# Editing a nanobody against a YcgL domain protein

The target is the bacterial YcgL domain-containing protein CSA09_01350.

Target sequence: MQCTVYKSTKKQDAYIYIAIKDDFSCVPESLLKLFGEPVHVMDLDLQPERKLAQEKTAEVLQNLGEQGWHLQMPRENNWGMIKH

Starting nanobody, numbered sequentially along the chain: QVQLVESGGGLVQAGGSLRLSCAASGFTGIVLTFRWYRQAPGKEREWVAAIDWEGGRTYYADSVKGRFTISRDNAKNTVYLQMNSLKPEDTAVYYCNVLEIDSDLNQYTYWGQGTQVTVSA

Predicted structure:
């Protein structure tokens, strides 16, 4: 699957993946506002077997299919997210 | 704190319809997406549908396209799942899920308790 990776200008080490280069129409407006001006990092042919440095490939592919974007945050430490 | 309450589940014959509701409250951040998941006995939880809260764009799993419709009522903080042409394989506990984001881009996910949907042959 082709996708494009952009770096956040407002949040250090945050990245967003989108399915169509330069087309942020699938990304919620409030998310884009918080993310800031996206800076292109790379174009990527993301295959199920492709290993990403800090992300699960299956989760990225799922989000791209389900919502058209995937937000990658810096590595989680002990600051928890509320989960079920 | 964030609370999600699903309702509208029940027993229905194959080919029938049900409408699920998910009433939400207690958000402190920005709501991005509402989602429906389901889990049949002995199976992994699977994604069903999603709606972009602000823009209203909808997304569906292939298994439910054309049969299920997700919608929202922003004034009531409520999401609906209209399920038509139900099949026995749709039998599951249906969970509402919300994705919230704070000003630092931290994502938070909240789950409801679920509502049982049973489709008889």
């Amino acid at each position: 699957m082709q996708c494009t990776v952009y770096k956040s200008t407002k949040k250090q080490d945050a990245y967003i993946y989108i399915a169509i280069k330069d087309d942020f129409s699938c990304v919620p407006e409030s998310l884009l506002k918080l993310f800031g001006e996206p800076v292109h990092v790379m174009d990527l042919d993301l295959q199920p077997e492709r290993k990403l440095a800090q992300e699960k490939t299956a989760e990225v592919l799922q989000n791209l299919g389900e919502q058209g974007w995937h937000l990658q945050m810096p590595r989680e430490n002990n600051w928890g997210m509320i989960k079920h | 704190q964030v609370q999600l309450v699903e309702s509208g589940g029940g027993l229905v014959q194959a080919g029938g319809s049900l409408r699920l509701s998910c009433a939400a409250s207690g958000f402190t951040g920005i709501v991005l997406t509402f989602r429906w998941y389901r889990q049949a006995p002995g199976k992994e939880r699977e994604w069903v549908a999603a709606i972009d809260w602000e823009g209203g764009r909808t997304y569906y799993a292939d298994s439910v396209k054309g049969r299920f419709t997700i919608s929202r009522d922003n004034a009531k903080n409520t999401v609906y799942l209209q399920m038509n042409s139900l099949k026995p394989e749709d039998t599951a506990v249906y969970y509402c899920n919300v994705l919230e984001i704070d000003s630092d881009l931290n994502q938070y996910t909240y789950w409801g308790q679920g509502t049982q949907v049973t489709v008889s042959a």

Every structure and binding outcome here comes from computational prediction rather than measurement.

## Around target Cys26 and Trp69

Can a mutant with the nanobody edits T33A, R57Q and L99M be expected to out-bind the starting design?

No, it is predicted to fall short, and it has no reliable bound pose. In the starting design, Arg57 in CDR2 lies against target Ser25 and hydrogen-bonds to its backbone, Leu99 in CDR3 rests on target Trp69, and Thr33 in CDR1 makes no consistent contact. No single edit can be blamed. The starting design remains the parent, meaning the best design so far.

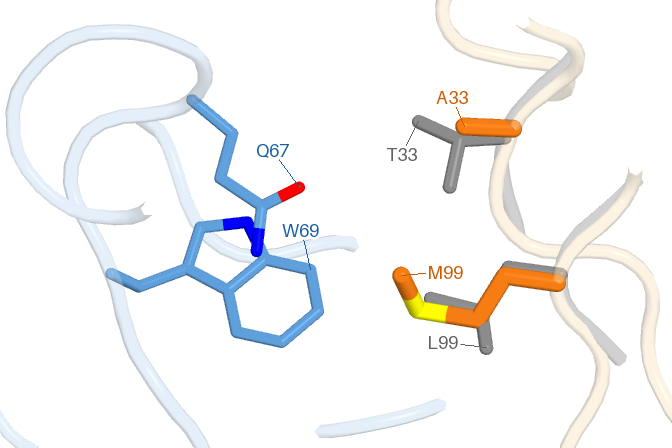
L99M and T33A near target Gln67 and Trp69, with old side chains gray, new ones orange and target residues blue. Throughout, dashed lines are the polar contacts of just the one model drawn; the text counts only contacts that most of the models share.

Does the mutant carrying Y59V, L99V and Y108F gain or lose predicted affinity relative to the parent?

It loses predicted affinity and cannot be placed on the target with confidence. The parent's Tyr59 in CDR2 only grazes target Cys26, Glu66 and Gln67, while its Tyr108 in CDR3 has no lasting contact. The shorter valine at 99 may fail to reach target Trp69, but this mutant cannot separate the edits.

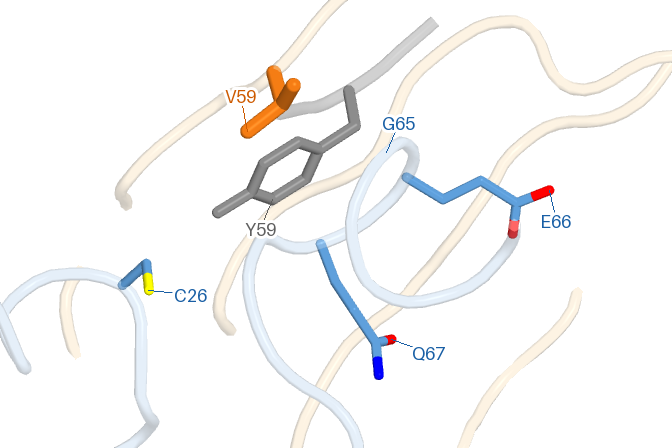
Y59V beside target Cys26, Gly65, Glu66 and Gln67.

Is Y59W a neutral change as far as modelled binding goes?

Yes, roughly neutral, so the parent stays. The larger ring settles against target Cys26, which tyrosine only brushed. Nanobody Leu32 gains contact with target Ser30, Asp52 meets target Pro28, and Glu54 forms a salt bridge with target Lys33. However, nanobody Gln107 loses its hydrogen bond to the backbone of target Leu71, and the gains and loss may cancel.

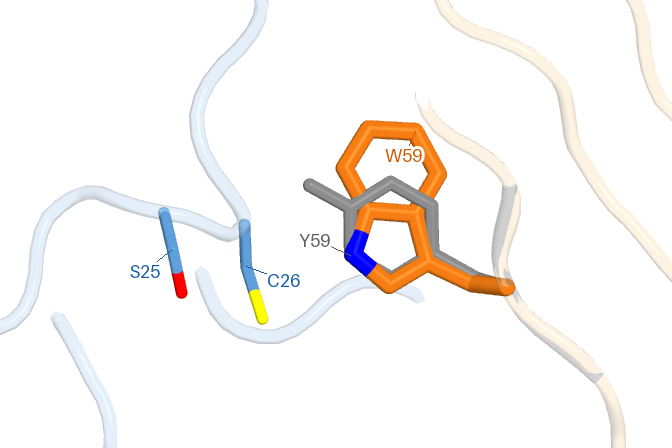
Y59W near target Ser25 and Cys26, with the old binder laid onto the new pose.

Is L32M predicted to be harmful or helpful to the complex?

Helpful, and this mutant becomes the parent. Leu32 in CDR1 sits against target Pro28 and Leu31, whereas methionine keeps Pro28 and reaches Trp69. Its longer, flexible chain probably fits this nonpolar patch better. Nanobody Arg57 also shifts, giving up its bond to the backbone of target Ser25 and leaning on Cys26.

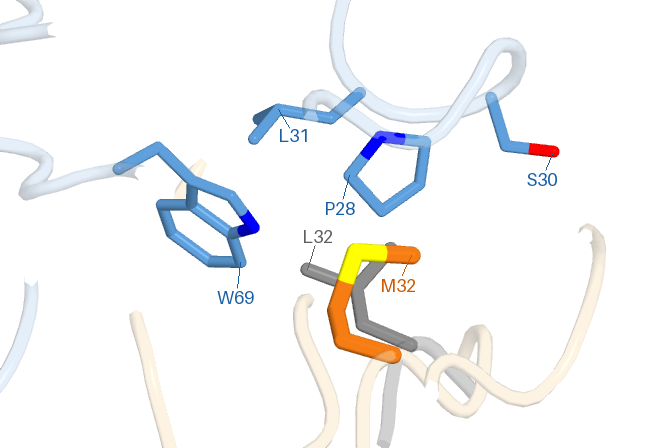
L32M among target Pro28, Ser30, Leu31 and Trp69.

Does the L99M mutant retain, exceed or fall short of the parent's predicted binding?

It falls short in the prediction. Leucine and methionine both lie against target Trp69, so the contacts do not explain the loss. Leucine's branched shape may suit the spot better, and it stays.

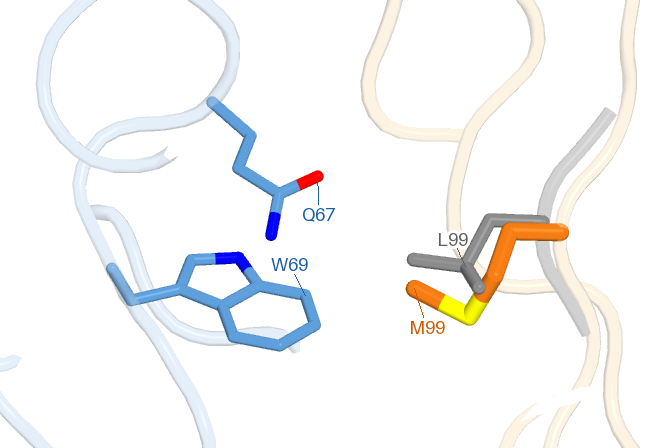
L99M beside target Gln67 and Trp69.

## The CDR2 and CDR3 loops

Would the E54Q mutant be expected to bind better or worse than the parent?

Much worse, with no dependable pose predicted. Glu54 in CDR2 hydrogen-bonds to the backbone of target Glu29 and Ser30, and to the Ser30 side chain. These residues begin a helix, where exposed backbone NH groups welcome a negative charge. Glutamine is nearly the same size but neutral, which suggests that the carboxylate itself matters.

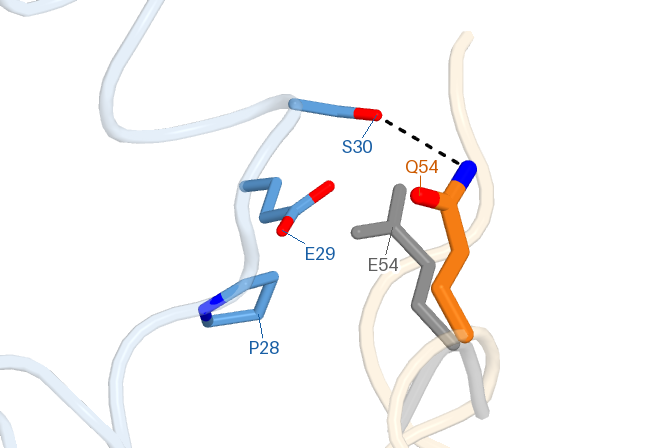
E54Q next to target Pro28, Glu29 and Ser30.

Can the R57V mutant out-bind the parent in the prediction?

No, it is predicted to fall far short and finds no convincing pose. The parent's Arg57 hydrogen-bonds to target Ser25 and rests on Cys26. Valine's side chain cannot form hydrogen bonds and is probably too short to span the gap.

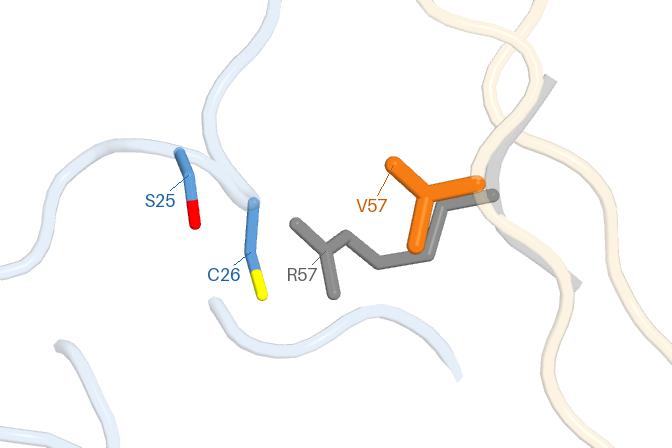
R57V near target Ser25 and Cys26.

Does the L105S mutant gain or lose computed affinity?

It loses a great deal of computed affinity, and its placement becomes uncertain. Leu105 in CDR3 nestles among target Lys11, Leu34, Phe35, Leu71 and Met73. A small, polar serine would leave this largely greasy pocket unfilled, so the leucine appears to be an anchor.

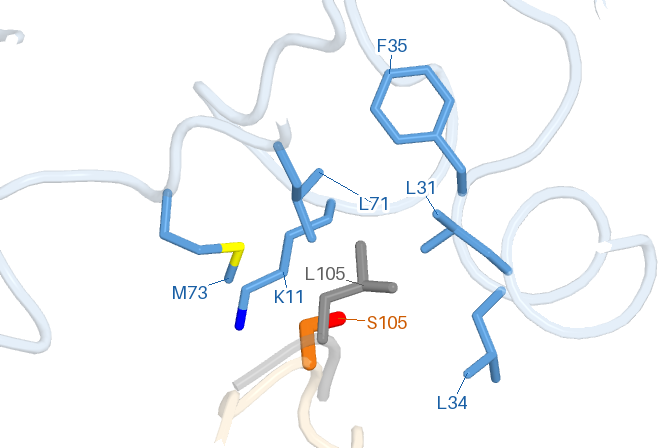
L105S among target Lys11, Leu34, Phe35, Leu71 and Met73, with the mutant laid onto the earlier design's pose.

Is D52Y predicted to be neutral for binding?

No, it is predicted to be strongly detrimental, and no trustworthy pose emerges. Asp52 in CDR2 only skims target Pro28, so lost contacts explain little. Tyrosine may be too bulky here, or aspartate may help shape the loop that presents nanobody Glu54.

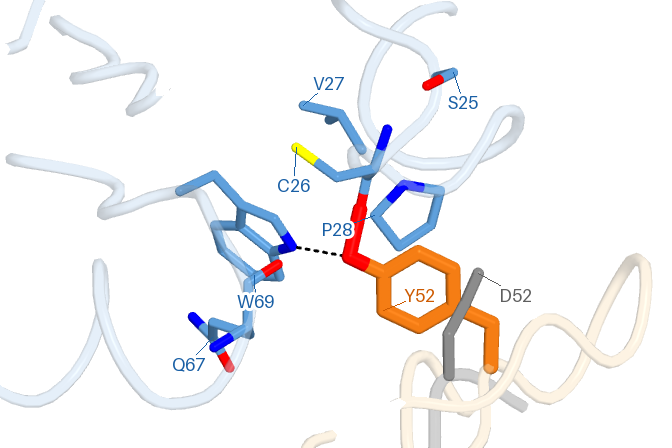
D52Y near target Cys26, Pro28, Gln67 and Trp69.

## Around target Gln67 and Leu71

Is R35K harmful or helpful to the modelled complex?

Helpful, making this mutant the new parent. Arg35 in CDR1 hydrogen-bonds to target Gln67. Lysine keeps that bond, lies against Gln67 and adds a salt bridge with target Glu66. Both side chains are positive, so the advantage probably comes from how the slimmer lysine positions its charge.

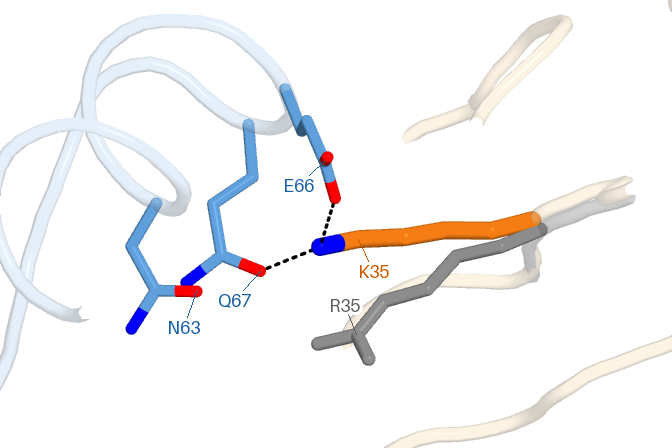
R35K beside target Asn63, Glu66 and Gln67.

Is the T33F mutant predicted to retain, exceed or fall short of the parent's binding?

It is predicted to fall well short. Nanobody Thr33 lightly touches target Gln67 and Trp69, and phenylalanine presses on both, as well as on Pro28. Yet nanobody Met32 loses its contacts with target Leu31 and Trp69, and Lys35 no longer lies against Gln67. The ring seems to win its contacts by crowding out its neighbors.

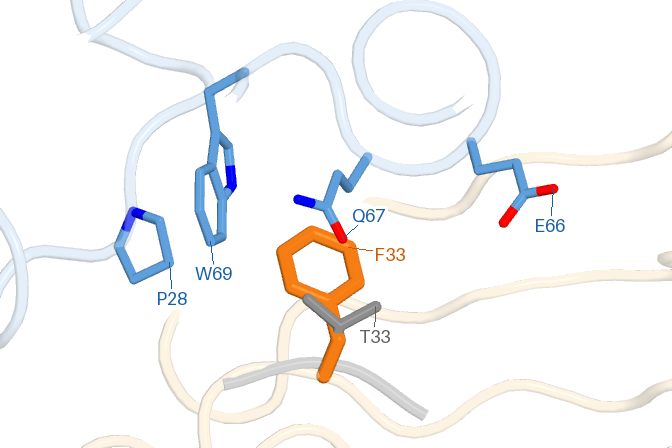
T33F among target Pro28, Glu66, Gln67 and Trp69.

Would the Q107W mutant bind better or worse than the parent, according to the prediction?

Far worse, with no credible pose computed. Gln107 in CDR3 rests on target Leu71 and hydrogen-bonds to its backbone. The exposed edge of a strand suits a slender polar side chain, and a rigid, bulky tryptophan probably cannot reproduce that geometry.

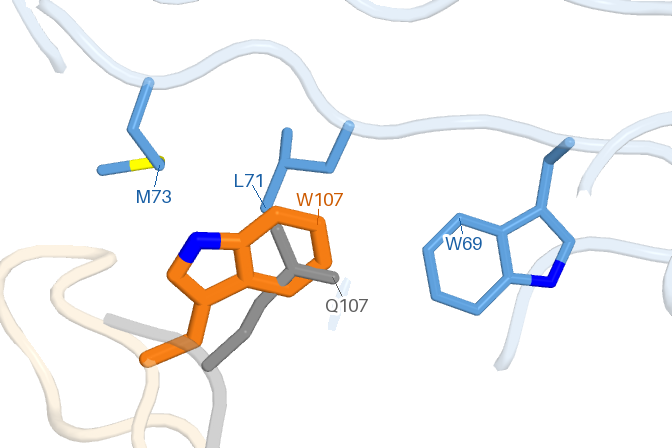
Q107W near target Trp69, Leu71 and Met73.

Can a mutant combining T33V, Y59W and Y110N be expected to out-bind the parent?

Yes, it is predicted to, and all these edits carry forward. Val33, similar in size to threonine but nonpolar, turns a light touch on target Gln67 into a snug contact. In this parent, Tyr59 lies along target Glu66, Gln67 and Gly68 and hydrogen-bonds to the Gln67 backbone. Trp59 gives up that bond and Gly68 but reaches Cys26. Neither residue at 110, in CDR3, touches the target consistently.

Elsewhere, framework Tyr37 gains a hydrogen bond to target Gln62, while nanobody Ile30 and Glu54 no longer press on target Ser30. Y59W alone was about neutral in an earlier parent, and the credit here belongs to the combination.

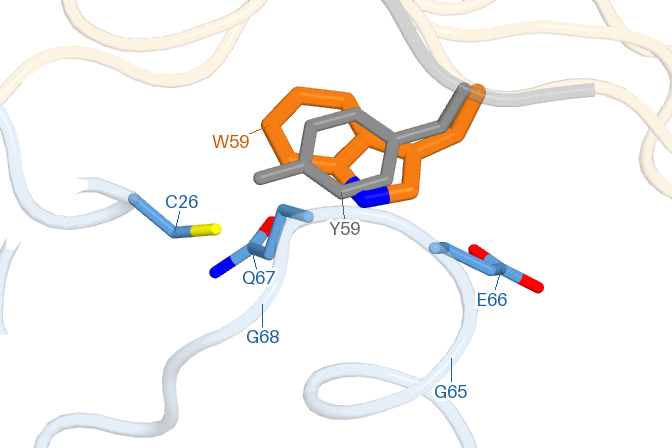
Y59W beside target Cys26, Glu66, Gln67 and Gly68.

## Around target Ser30, Leu34 and Met73

Does the mutant with I101V, D104Y and L105V in CDR3 gain or lose predicted affinity?

It loses predicted affinity by a wide margin. Ile101 sits firmly on target Leu31 and Leu34, which valine only brushes. Val105 stays in the leucine's pocket but misses target Phe35. Asp104 grazes target Lys11 and Met73, whereas Tyr104 hydrogen-bonds to Lys11 through its own backbone. Nanobody Ile30 and Glu54 also regain close contact with target Ser30. Looser nonpolar packing plausibly outweighs these gains, though no edit is isolated.

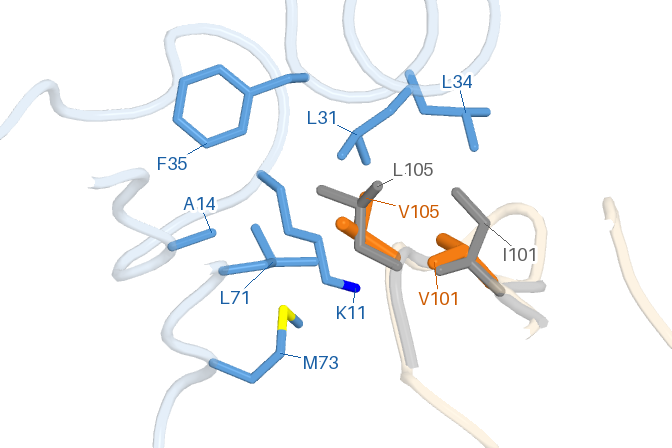
L105V and I101V among target Lys11, Leu31, Leu34, Phe35, Leu71 and Met73.

Is E54F neutral as far as computed binding goes?

No, it is computed to be highly detrimental. Glutamate's hydrogen bonds to target Glu29 and Ser30 vanish, and phenylalanine finds no stable contact. The effect spreads, as nanobody Met32 loses target Trp69, Val33 loses Gln67, and Tyr37 loses its bond to Gln62. Together with E54Q, this suggests that the helix end wants a charged hydrogen-bond acceptor.

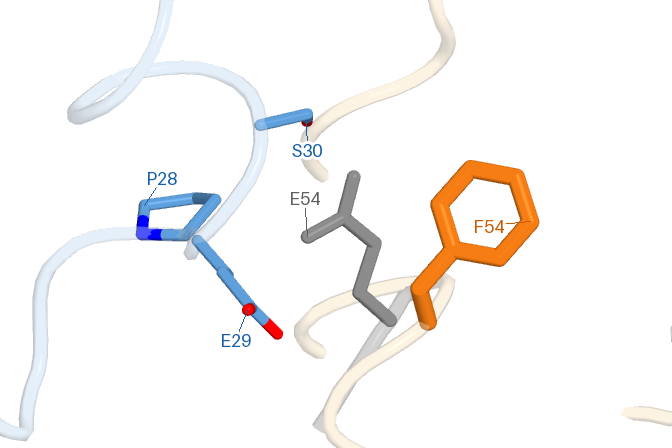
E54F next to target Pro28, Glu29 and Ser30.

Are D102H, S103T and Q107R together predicted to harm or help the complex?

They are predicted to harm it greatly, despite new contacts. In CDR3, His102 skims target Leu34 as aspartate did, and Thr103 sits more closely on it than serine. Arg107 keeps the bond to the backbone of target Leu71, loses glutamine's packing there, and forms salt bridges with target Glu55 and Glu59. Nanobody Ile30 gains target Ser30, and Ile101 gains Trp69. The contacts do not account for so large a loss, nor can it be assigned to one edit.

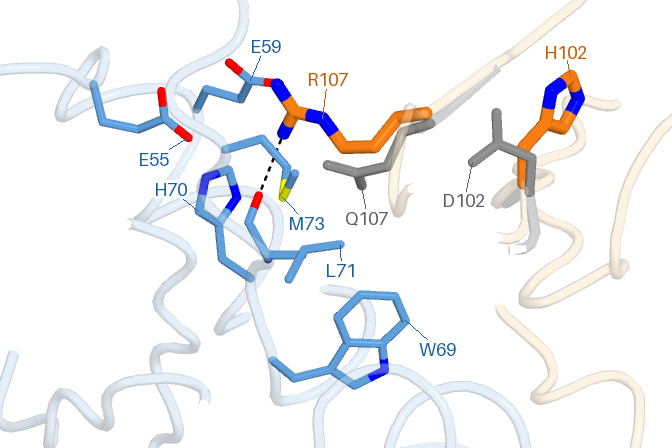
Q107R and D102H with target Glu55, Glu59, Trp69, Leu71 and Met73.

Does the D104S mutant retain, exceed or fall short of the parent's modelled binding?

It roughly retains it in the model, and the parent is kept. Aspartate and serine both just graze target Lys11 and Met73, so the charge at this CDR3 position appears to matter little. Nanobody Tyr37 loses its bond to target Gln62 without evident cost.

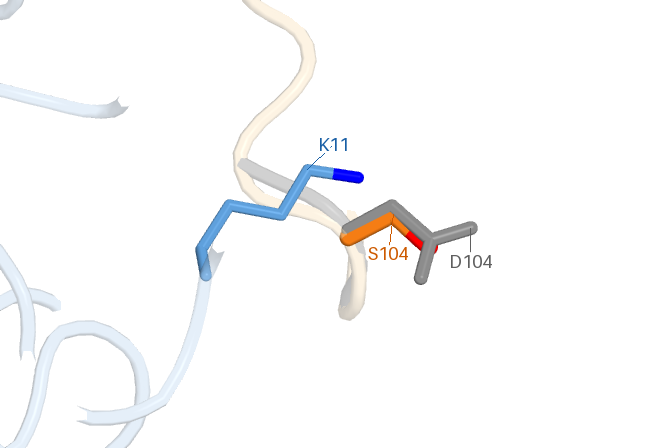
D104S near target Lys11.

## What the target wants from a binder

The best design carries L32M, T33V, R35K, Y59W and Y110N. It is predicted to bind far better than the starting nanobody, with a confidently modelled interface.

Its sequence: QVQLVESGGGLVQAGGSLRLSCAASGFTGIVMVFKWYRQAPGKEREWVAAIDWEGGRTWYADSVKGRFTISRDNAKNTVYLQMNSLKPEDTAVYYCNVLEIDSDLNQYTNWGQGTQVTVSA

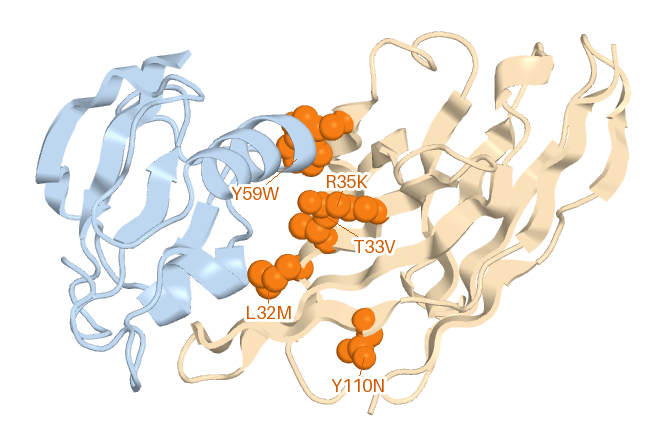
The whole final complex, with the target pale blue, the binder pale orange and side chains that differ from the start as orange spheres.

The predictions favor well-fitted nonpolar side chains on the target's greasy surface. Nanobody Leu105 fills the pocket by target Leu34, Phe35, Leu71 and Met73, Ile101 covers Leu31 and Leu34, Leu99 rests on Trp69, and a flexible Met32 spans Pro28, Leu31 and Trp69.

They also favor specific polar partners: a glutamate at nanobody position 54 for the helix start at target Glu29 and Ser30, a lysine at 35 for Glu66 and Gln67, a long arginine at 57 beside Ser25 and Cys26, and a glutamine at 107 for the Leu71 backbone. Nanobody Val33, Tyr37, Trp47 and Trp59 complete the contact around target Glu66 and Gln67, although their individual contributions are unresolved.

The predictions argue against aromatic bulk at nanobody positions 33, 52, 54 and 107, removing the charge at 54, shrinking 57 or 105, and methionine at 99. Position 104 tolerates serine. Added contacts alone are a poor guide, since several mutants gain them and still lose predicted affinity.